# Designing a minibinder around a target tryptophan

A tryptophan, set in a helix and flanked by leucine, valine and methionine side chains, is our landmark on the target, a zinc- or iron-chelating domain-containing protein from Bradyrhizobium.

Here is the target: MGTSDERQCGDCTLCCKVMAIEALAKPVGRWCTHCKPGRGCAIYAGRPAECEAFTCLWLADGLLDQRWKPSRSKLVVTTSEDGVEIRCDPGSPNAWRREPYAAEIRAWAEEGERNDMTVVVIIGQRMILVTPEHEFDLGIIGPDERIVRELDGTKVVGATVVRATELDATSDVGGARSTG

And here is the starting minibinder, 63 residues long: QPYFFASKISKEENERLLREARAEAERLSKESGVPLATLTIFLYLRNIREALKGSPSFIYPRQ

Folding the sequences together gives this model.
């Protein structure tokens, strides 16, 4: 198992469902019309630039073992400056709670807390902030909304949703913001 | 902007930062008991954060 320089998507197409594609006005959580699920993209050679540029963590660095291949796990792991994002297939909304994924997500949450980085599970537009002691189910998060963490030292003890326009005028923590 | 290797850091530099993170994680995993993959991911994210010299963005992923 482990890393491989020869990793390829093969029959994996889950990112064509869980990721938004702005060039095609494709929303999160819905299959792209050009995708043949389980087979590939019908317009691969001419796919939008954002699809061309996209690489999921399983494919990009080879750290996640074969159980994390998105077609198998139903999870697309991505990262941002803020931390780790686990994008769950809305058709399998509990996939992230099954082992071995649950245990690894808990380990990520523990390390994220040590590094002032977040671990979030995203199911369509629904967002769950995962910490070592708590899951903060924040419901549907719109594009104009942000998560503000409430901290006790390094521990996350609460999370609230605010409008993005409120962040620079209030007690927002040292520039912590969502990923793109 | 949901992906890791885009935009501001070349693919070659991303791969180097990941290799460096992996090497450090192997040392730290032995000492701490934290799983190797976990340490590698978060050390890599720290390397990315440093390479971008940016203030942290918001904690809500952009859709």
């Amino acid at each position: 198992m482990g890393t491989s320089d020869e990793r390829q998507c093969g029959d994996c197409t889950l990112c064509c469902k869980v990721m938004a594609i702005e060039a095609l006005a494709k929303p999160v959580g819905r299959w792209c019309t050009h995708c043949k699920p389980g087979r590939g993209c019908a317009i691969y050679a001419g796919r939008p630039a954002e699809c061309e540029a996209f690489t999921c963590l399983w494919l990009a660095d080879g750290l996640l073992d074969q159980r994390w291949k998105p077609s198998r796990s139903k999870l697309v792991v991505t990262t941002s400056e803020d931390g780790v994002e686990i994008r769950c297939d809305p058709g399998s909304p509990n996939a992230w709670r099954r082992e071995p994924y649950a245990a690894e997500i808990r380990a990520w949450a523990e390390e994220g807390e040590r590094n002032d980085m977040t671990v979030v599970v995203i199911i369509g537009q629904r967002m769950i902030l995962v910490t070592p002691e708590h899951e903060f189910d924040l419901g549907i998060i719109g594009p104009d909304e942000r998560i503000v963490r409430e901290l006790d030292g390094t521990k996350v003890v609460g999370a609230t949703v605010v409008r993005a326009t409120e962040l620079d005028a209030t007690s927002d923590v040292g520039g912590a913001r969502s990923t793109g | 902007q949901p992906y890791f290797f885009a935009s501001k850091i070349s693919k070659e530099e991303n791969e180097r930062l990941l290799r460096e993170a992996r090497a450090e994680a192997e040392r730290l995993s032995k000492e701490s008991g934290v799983p190797l993959a976990t340490l590698t991911i978060f050390l890599y994210l720290r390397n990315i954060r440093e390479a971008l010299k940016g203030s942290p963005s918001f904690i809500y992923p952009r859709q």

Every structure and outcome we discuss is computed, and none has been checked by experiment.

That tryptophan is the target's W108. The binder's second helix lies against it through T38, I41 and F42, while the first helix reaches the target's D61 and L63. Each variant makes one substitution in the parent sequence, meaning the best design so far, and is compared with it.

## The strand and the N-terminal loop

We begin with F58E, which ranks about the same as the parent sequence. In the binder's strand, the phenylalanine only grazes the target's D82 and G175 to R177, and the glutamate finds no lasting partner. The pose moves, bringing binder L18 against target L63 and letting binder R22 hydrogen-bond to the backbone of target D61, with no net benefit.

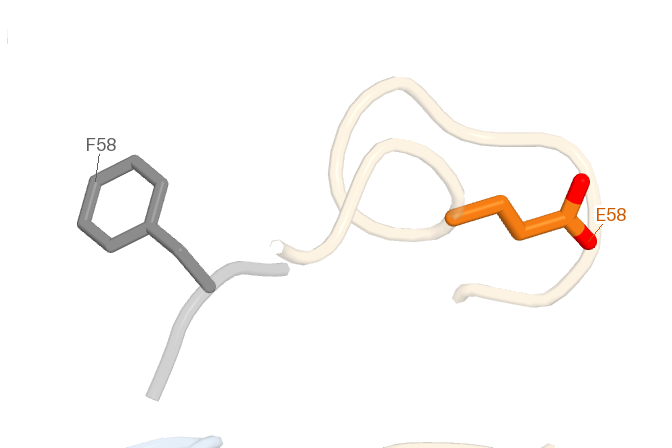
F58E, with the old binder laid onto the new pose, the old side chain gray and the new one orange; target residues, blue in close-ups, are too distant to draw here. These views use one predicted model apiece and draw its polar contacts as dashes; the discussion ignores those that don't recur across predictions.

F4Y, in the N-terminal loop, has a neutral predicted effect. The phenylalanine brushes the target's T55 and T79, whereas the tyrosine rests on target F54 in a shifted pose. Binder F5 picks up target T79, and R22 makes the same backbone bond, but the parent sequence stays.

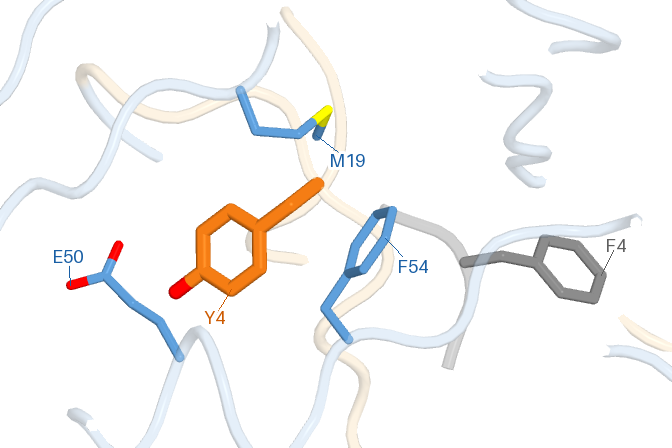
F4Y near target M19, E50 and F54, with the old binder laid onto the new pose.

## The second helix and the outlying positions

R46Y leaves the ranking essentially unchanged. This arginine in the second helix skims the target's N115 and M117. The tyrosine, despite a change of pose, merely skims M117, so the ring seems to find little surface to cover.

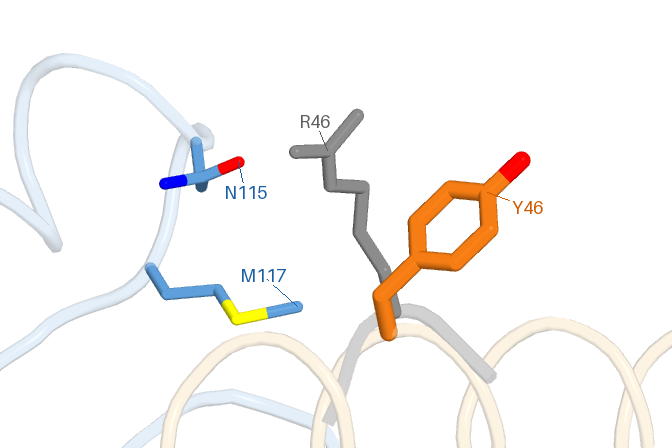
R46Y beside target N115 and M117.

F42N brings a large predicted loss. In the parent sequence, this phenylalanine sits among the target's V84, W108, E111, G112 and M117. With asparagine, the binder cannot be placed reliably. A likely reason is that a small polar amide cannot fill a largely nonpolar pocket as the ring does.

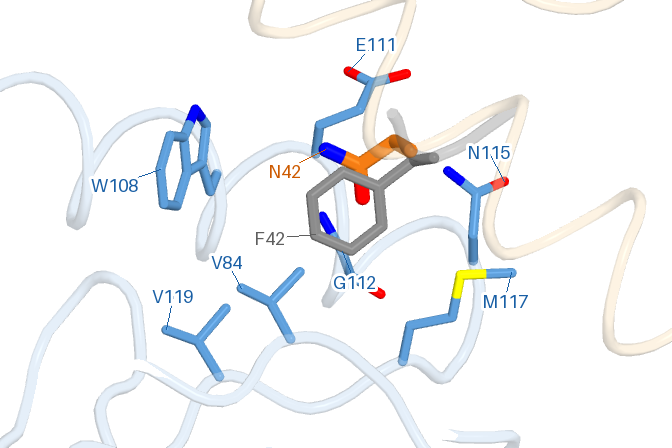
F42N among target V84, W108, E111, G112 and M117.

Back in the N-terminal loop, F5I ranks level with the parent sequence. As the binder repositions, the ring's contact with target A60 gives way to an isoleucine contact with target S80, apparently an even trade.

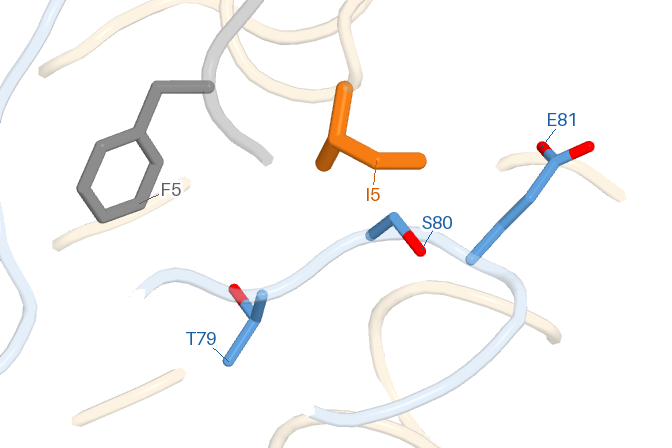
F5I near target T79, S80 and E81, with the old binder laid onto the new pose.

At the other end of the chain, R62H gives neither a predicted gain nor a loss. The pose changes, but neither side chain keeps hold of the target from this loop.

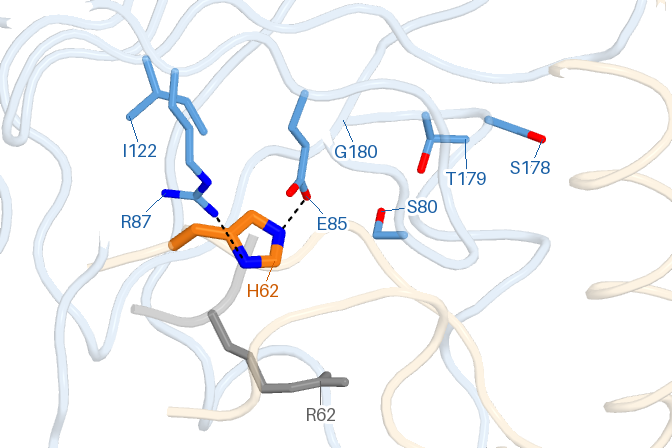
R62H with target residues including S80, E85 and R87.

F42Y is predicted to weaken binding. The phenylalanine's seat between target W108 and M117 gives way to a complex too uncertain to interpret. Tyrosine keeps the ring and adds only a hydroxyl, so aromaticity alone appears insufficient. Taken with asparagine, this suggests a pocket that disfavors polar groups, and it may also lack room for the hydroxyl. F42 stays.

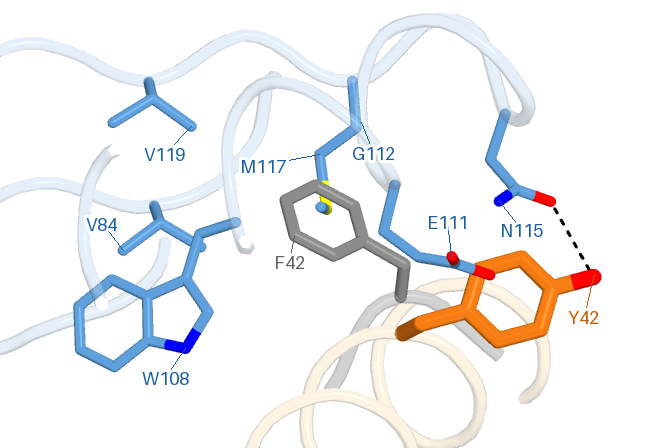
F42Y among target V84, W108, G112, M117 and V119.

E31Q, on the first helix, makes no appreciable difference to the ranking. Neither the acid nor the amide engages the target steadily. The pose adjusts, and binder R22 again bonds to the backbone of target D61 without an accompanying gain.

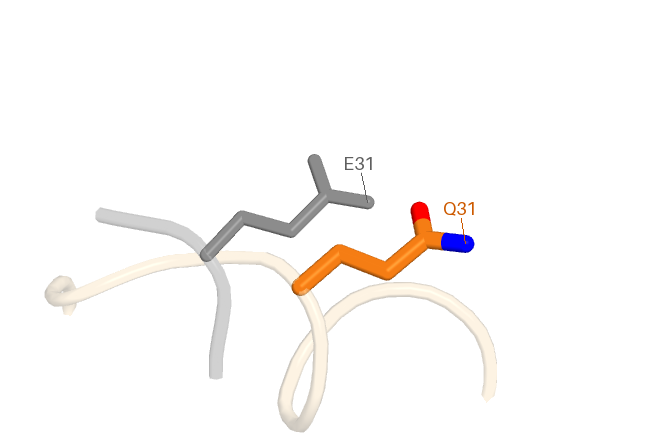
E31Q, with no target residue near enough to draw.

With Y60F, predicted binding holds steady. The binder shifts, but this strand position has no persistent target contact with or without its hydroxyl.

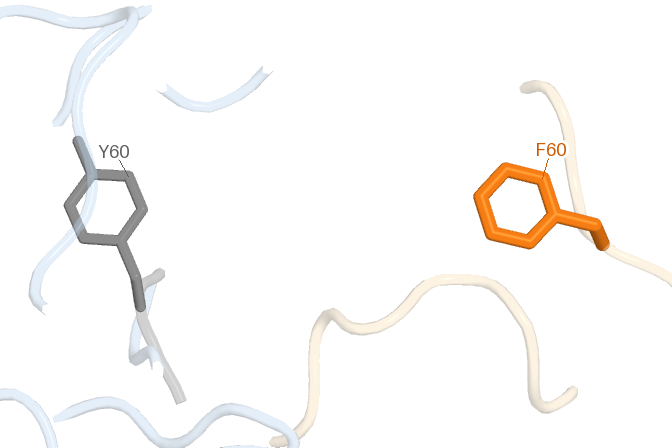
Y60F, with the old binder laid onto the new pose and no target residue near enough to draw.

P2V also ranks alongside the parent sequence. The loop proline lightly touches the target's M19, R87 and G180, and valine loses those touches in an altered pose. They presumably contribute little here.

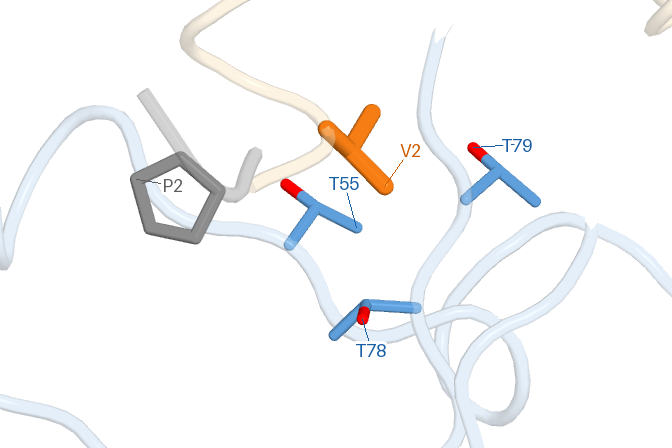
P2V near target T55, T78 and T79, with the old binder laid onto the new pose.

The I41V variant is a poorer predicted binder. From the second helix, isoleucine presses against the target's L57 and W108; with valine, no dependable pose emerges. Valine is just one carbon smaller and still hydrophobic, so we infer that the extra reach matters. I41 is retained.

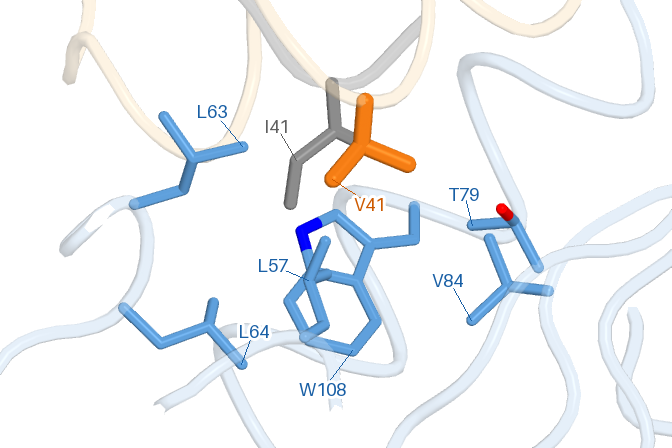
I41V among target residues including L57, L63, V84 and W108.

## The N-terminal loop and the target's nearby helix

For P2A, the predicted effect is negligible. The pose moves, and alanine settles against target F54 in place of proline's glancing contacts. Neither replacement at this position offers an advantage.

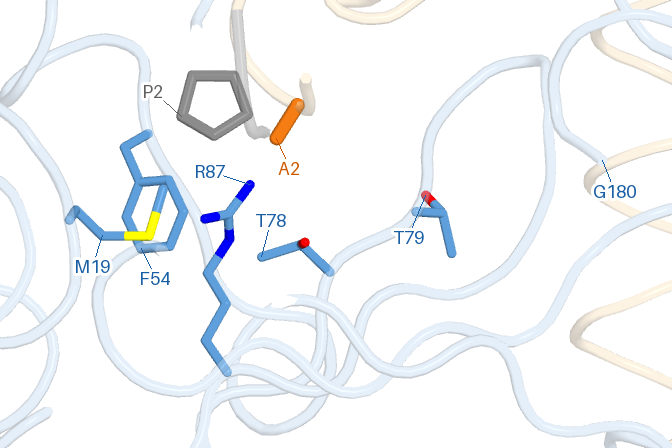
P2A with target residues including M19, F54 and R87.

Y3F is a comparable predicted binder. The tyrosine leans on A53 in a target helix, while phenylalanine has no stable contact. The shifted pose again links binder R22 to the backbone of target D61. Our parent sequence is still the starting design.

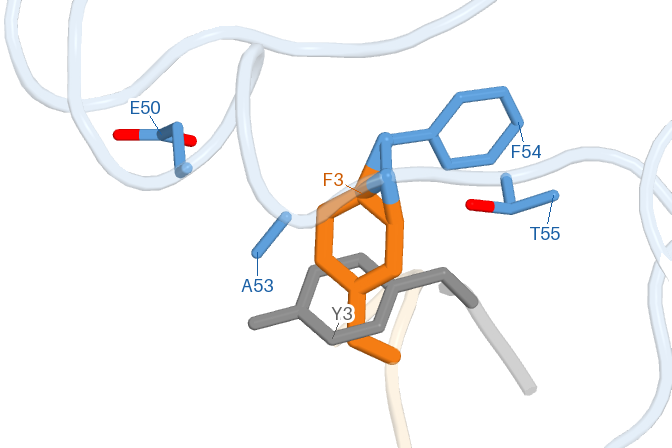
Y3F near target E50, A53, F54 and T55.

## The faces of the binder's helices

L18R, on the first helix, ranks much as the parent sequence does. Leucine lies against target D61, and arginine lies against A60 instead, while the change of pose brings binder P2 to target A20. We might expect an arginine to pair with the nearby aspartate, but no such salt bridge appears.

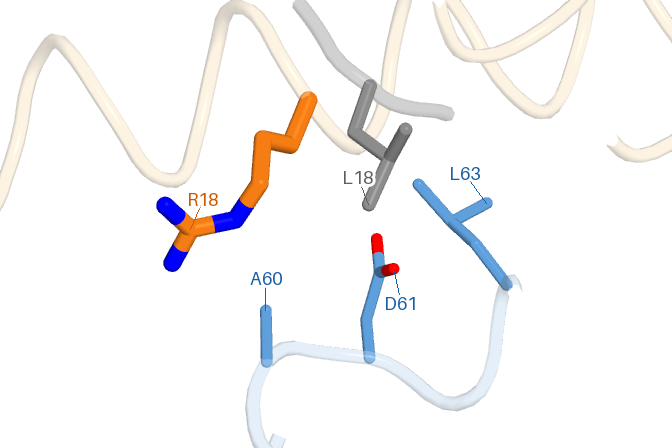
L18R beside target A60, D61 and L63.

L45A, on the second helix, brings a large predicted gain. Leucine contacts the target's T79, G83 and M117, and alanine keeps only M117. Yet the binder resettles, with its I48 now meeting target T79 and S80, and its F5 meeting target E50. The leucine's bulk plausibly holds the helix away from a better fit, so trimming it lets other residues engage. This variant becomes the parent sequence.

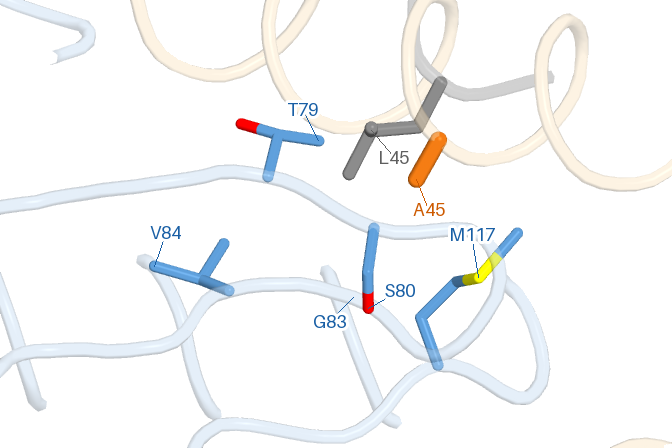
L45A facing target T79, S80, G83, V84 and M117.

Added to that parent sequence, E15M ranks better. The glutamate on the first helix has no regular partner, whereas methionine reaches target A60. A flexible nonpolar chain probably suits that alanine's methyl group better than a charge does, especially next to the target's acidic D61. Farther away, the backbones of binder S57 and P61 gain hydrogen bonds to target R146 and R149, respectively, and P61 also rests against R149. The benefit may therefore be partly indirect. M15 is carried forward.

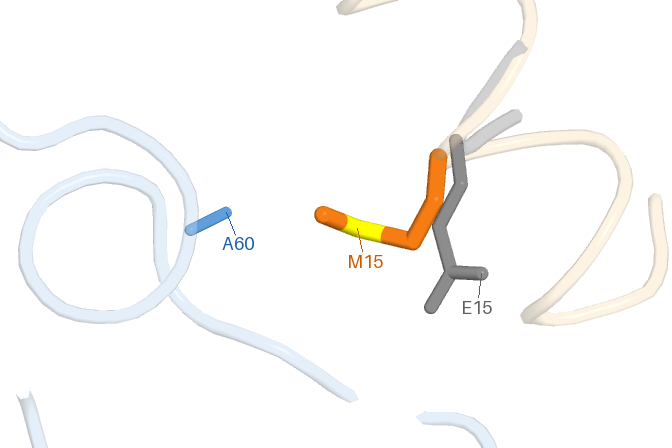
E15M beside target A60.

## The interface as a whole

The best design combines L45A and E15M. It ranks far better than the start, and its interface is predicted with confidence.

Its sequence is: QPYFFASKISKEENMRLLREARAEAERLSKESGVPLATLTIFLYARNIREALKGSPSFIYPRQ

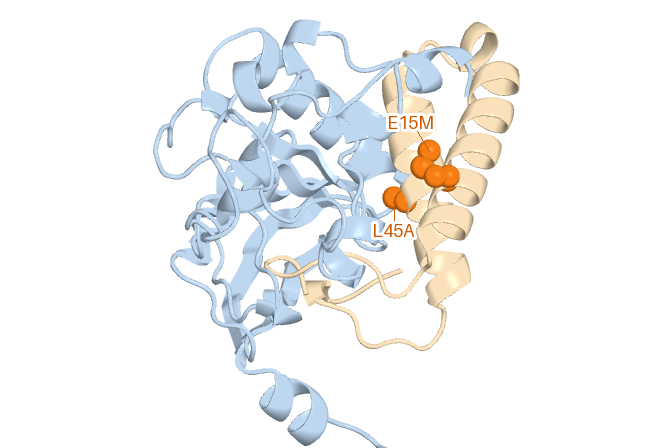
The final complex, with the target pale blue, the binder pale orange and the side chains that differ from the start as orange spheres.

So what does this target want? Around its W108, the predictions favor nonpolar side chains of closely matched size: phenylalanine at binder position 42 and isoleucine at 41. They favor a small alanine at 45, facing target M117, and methionine at 15, facing target A60.

In the final model, charged residues border this core, with binder R22 pairing with target D61, R49 with D116, and R62 with E81 and D82. Binder F58 and Y60 form backbone hydrogen bonds with the target strand carrying I147 and R149, and binder Y3 nestles among target V28, I122, M127 and I141. Substitutions at binder positions 3, 58, 60 and 62 are neutral in the starting design, but that tolerance may not carry over to this arrangement.

The predictions argue against a polar group at binder position 42, a shorter side chain at 41, and leucine's bulk at 45. They favor filling the space beside W108 while leaving the next turn of the helix room to settle.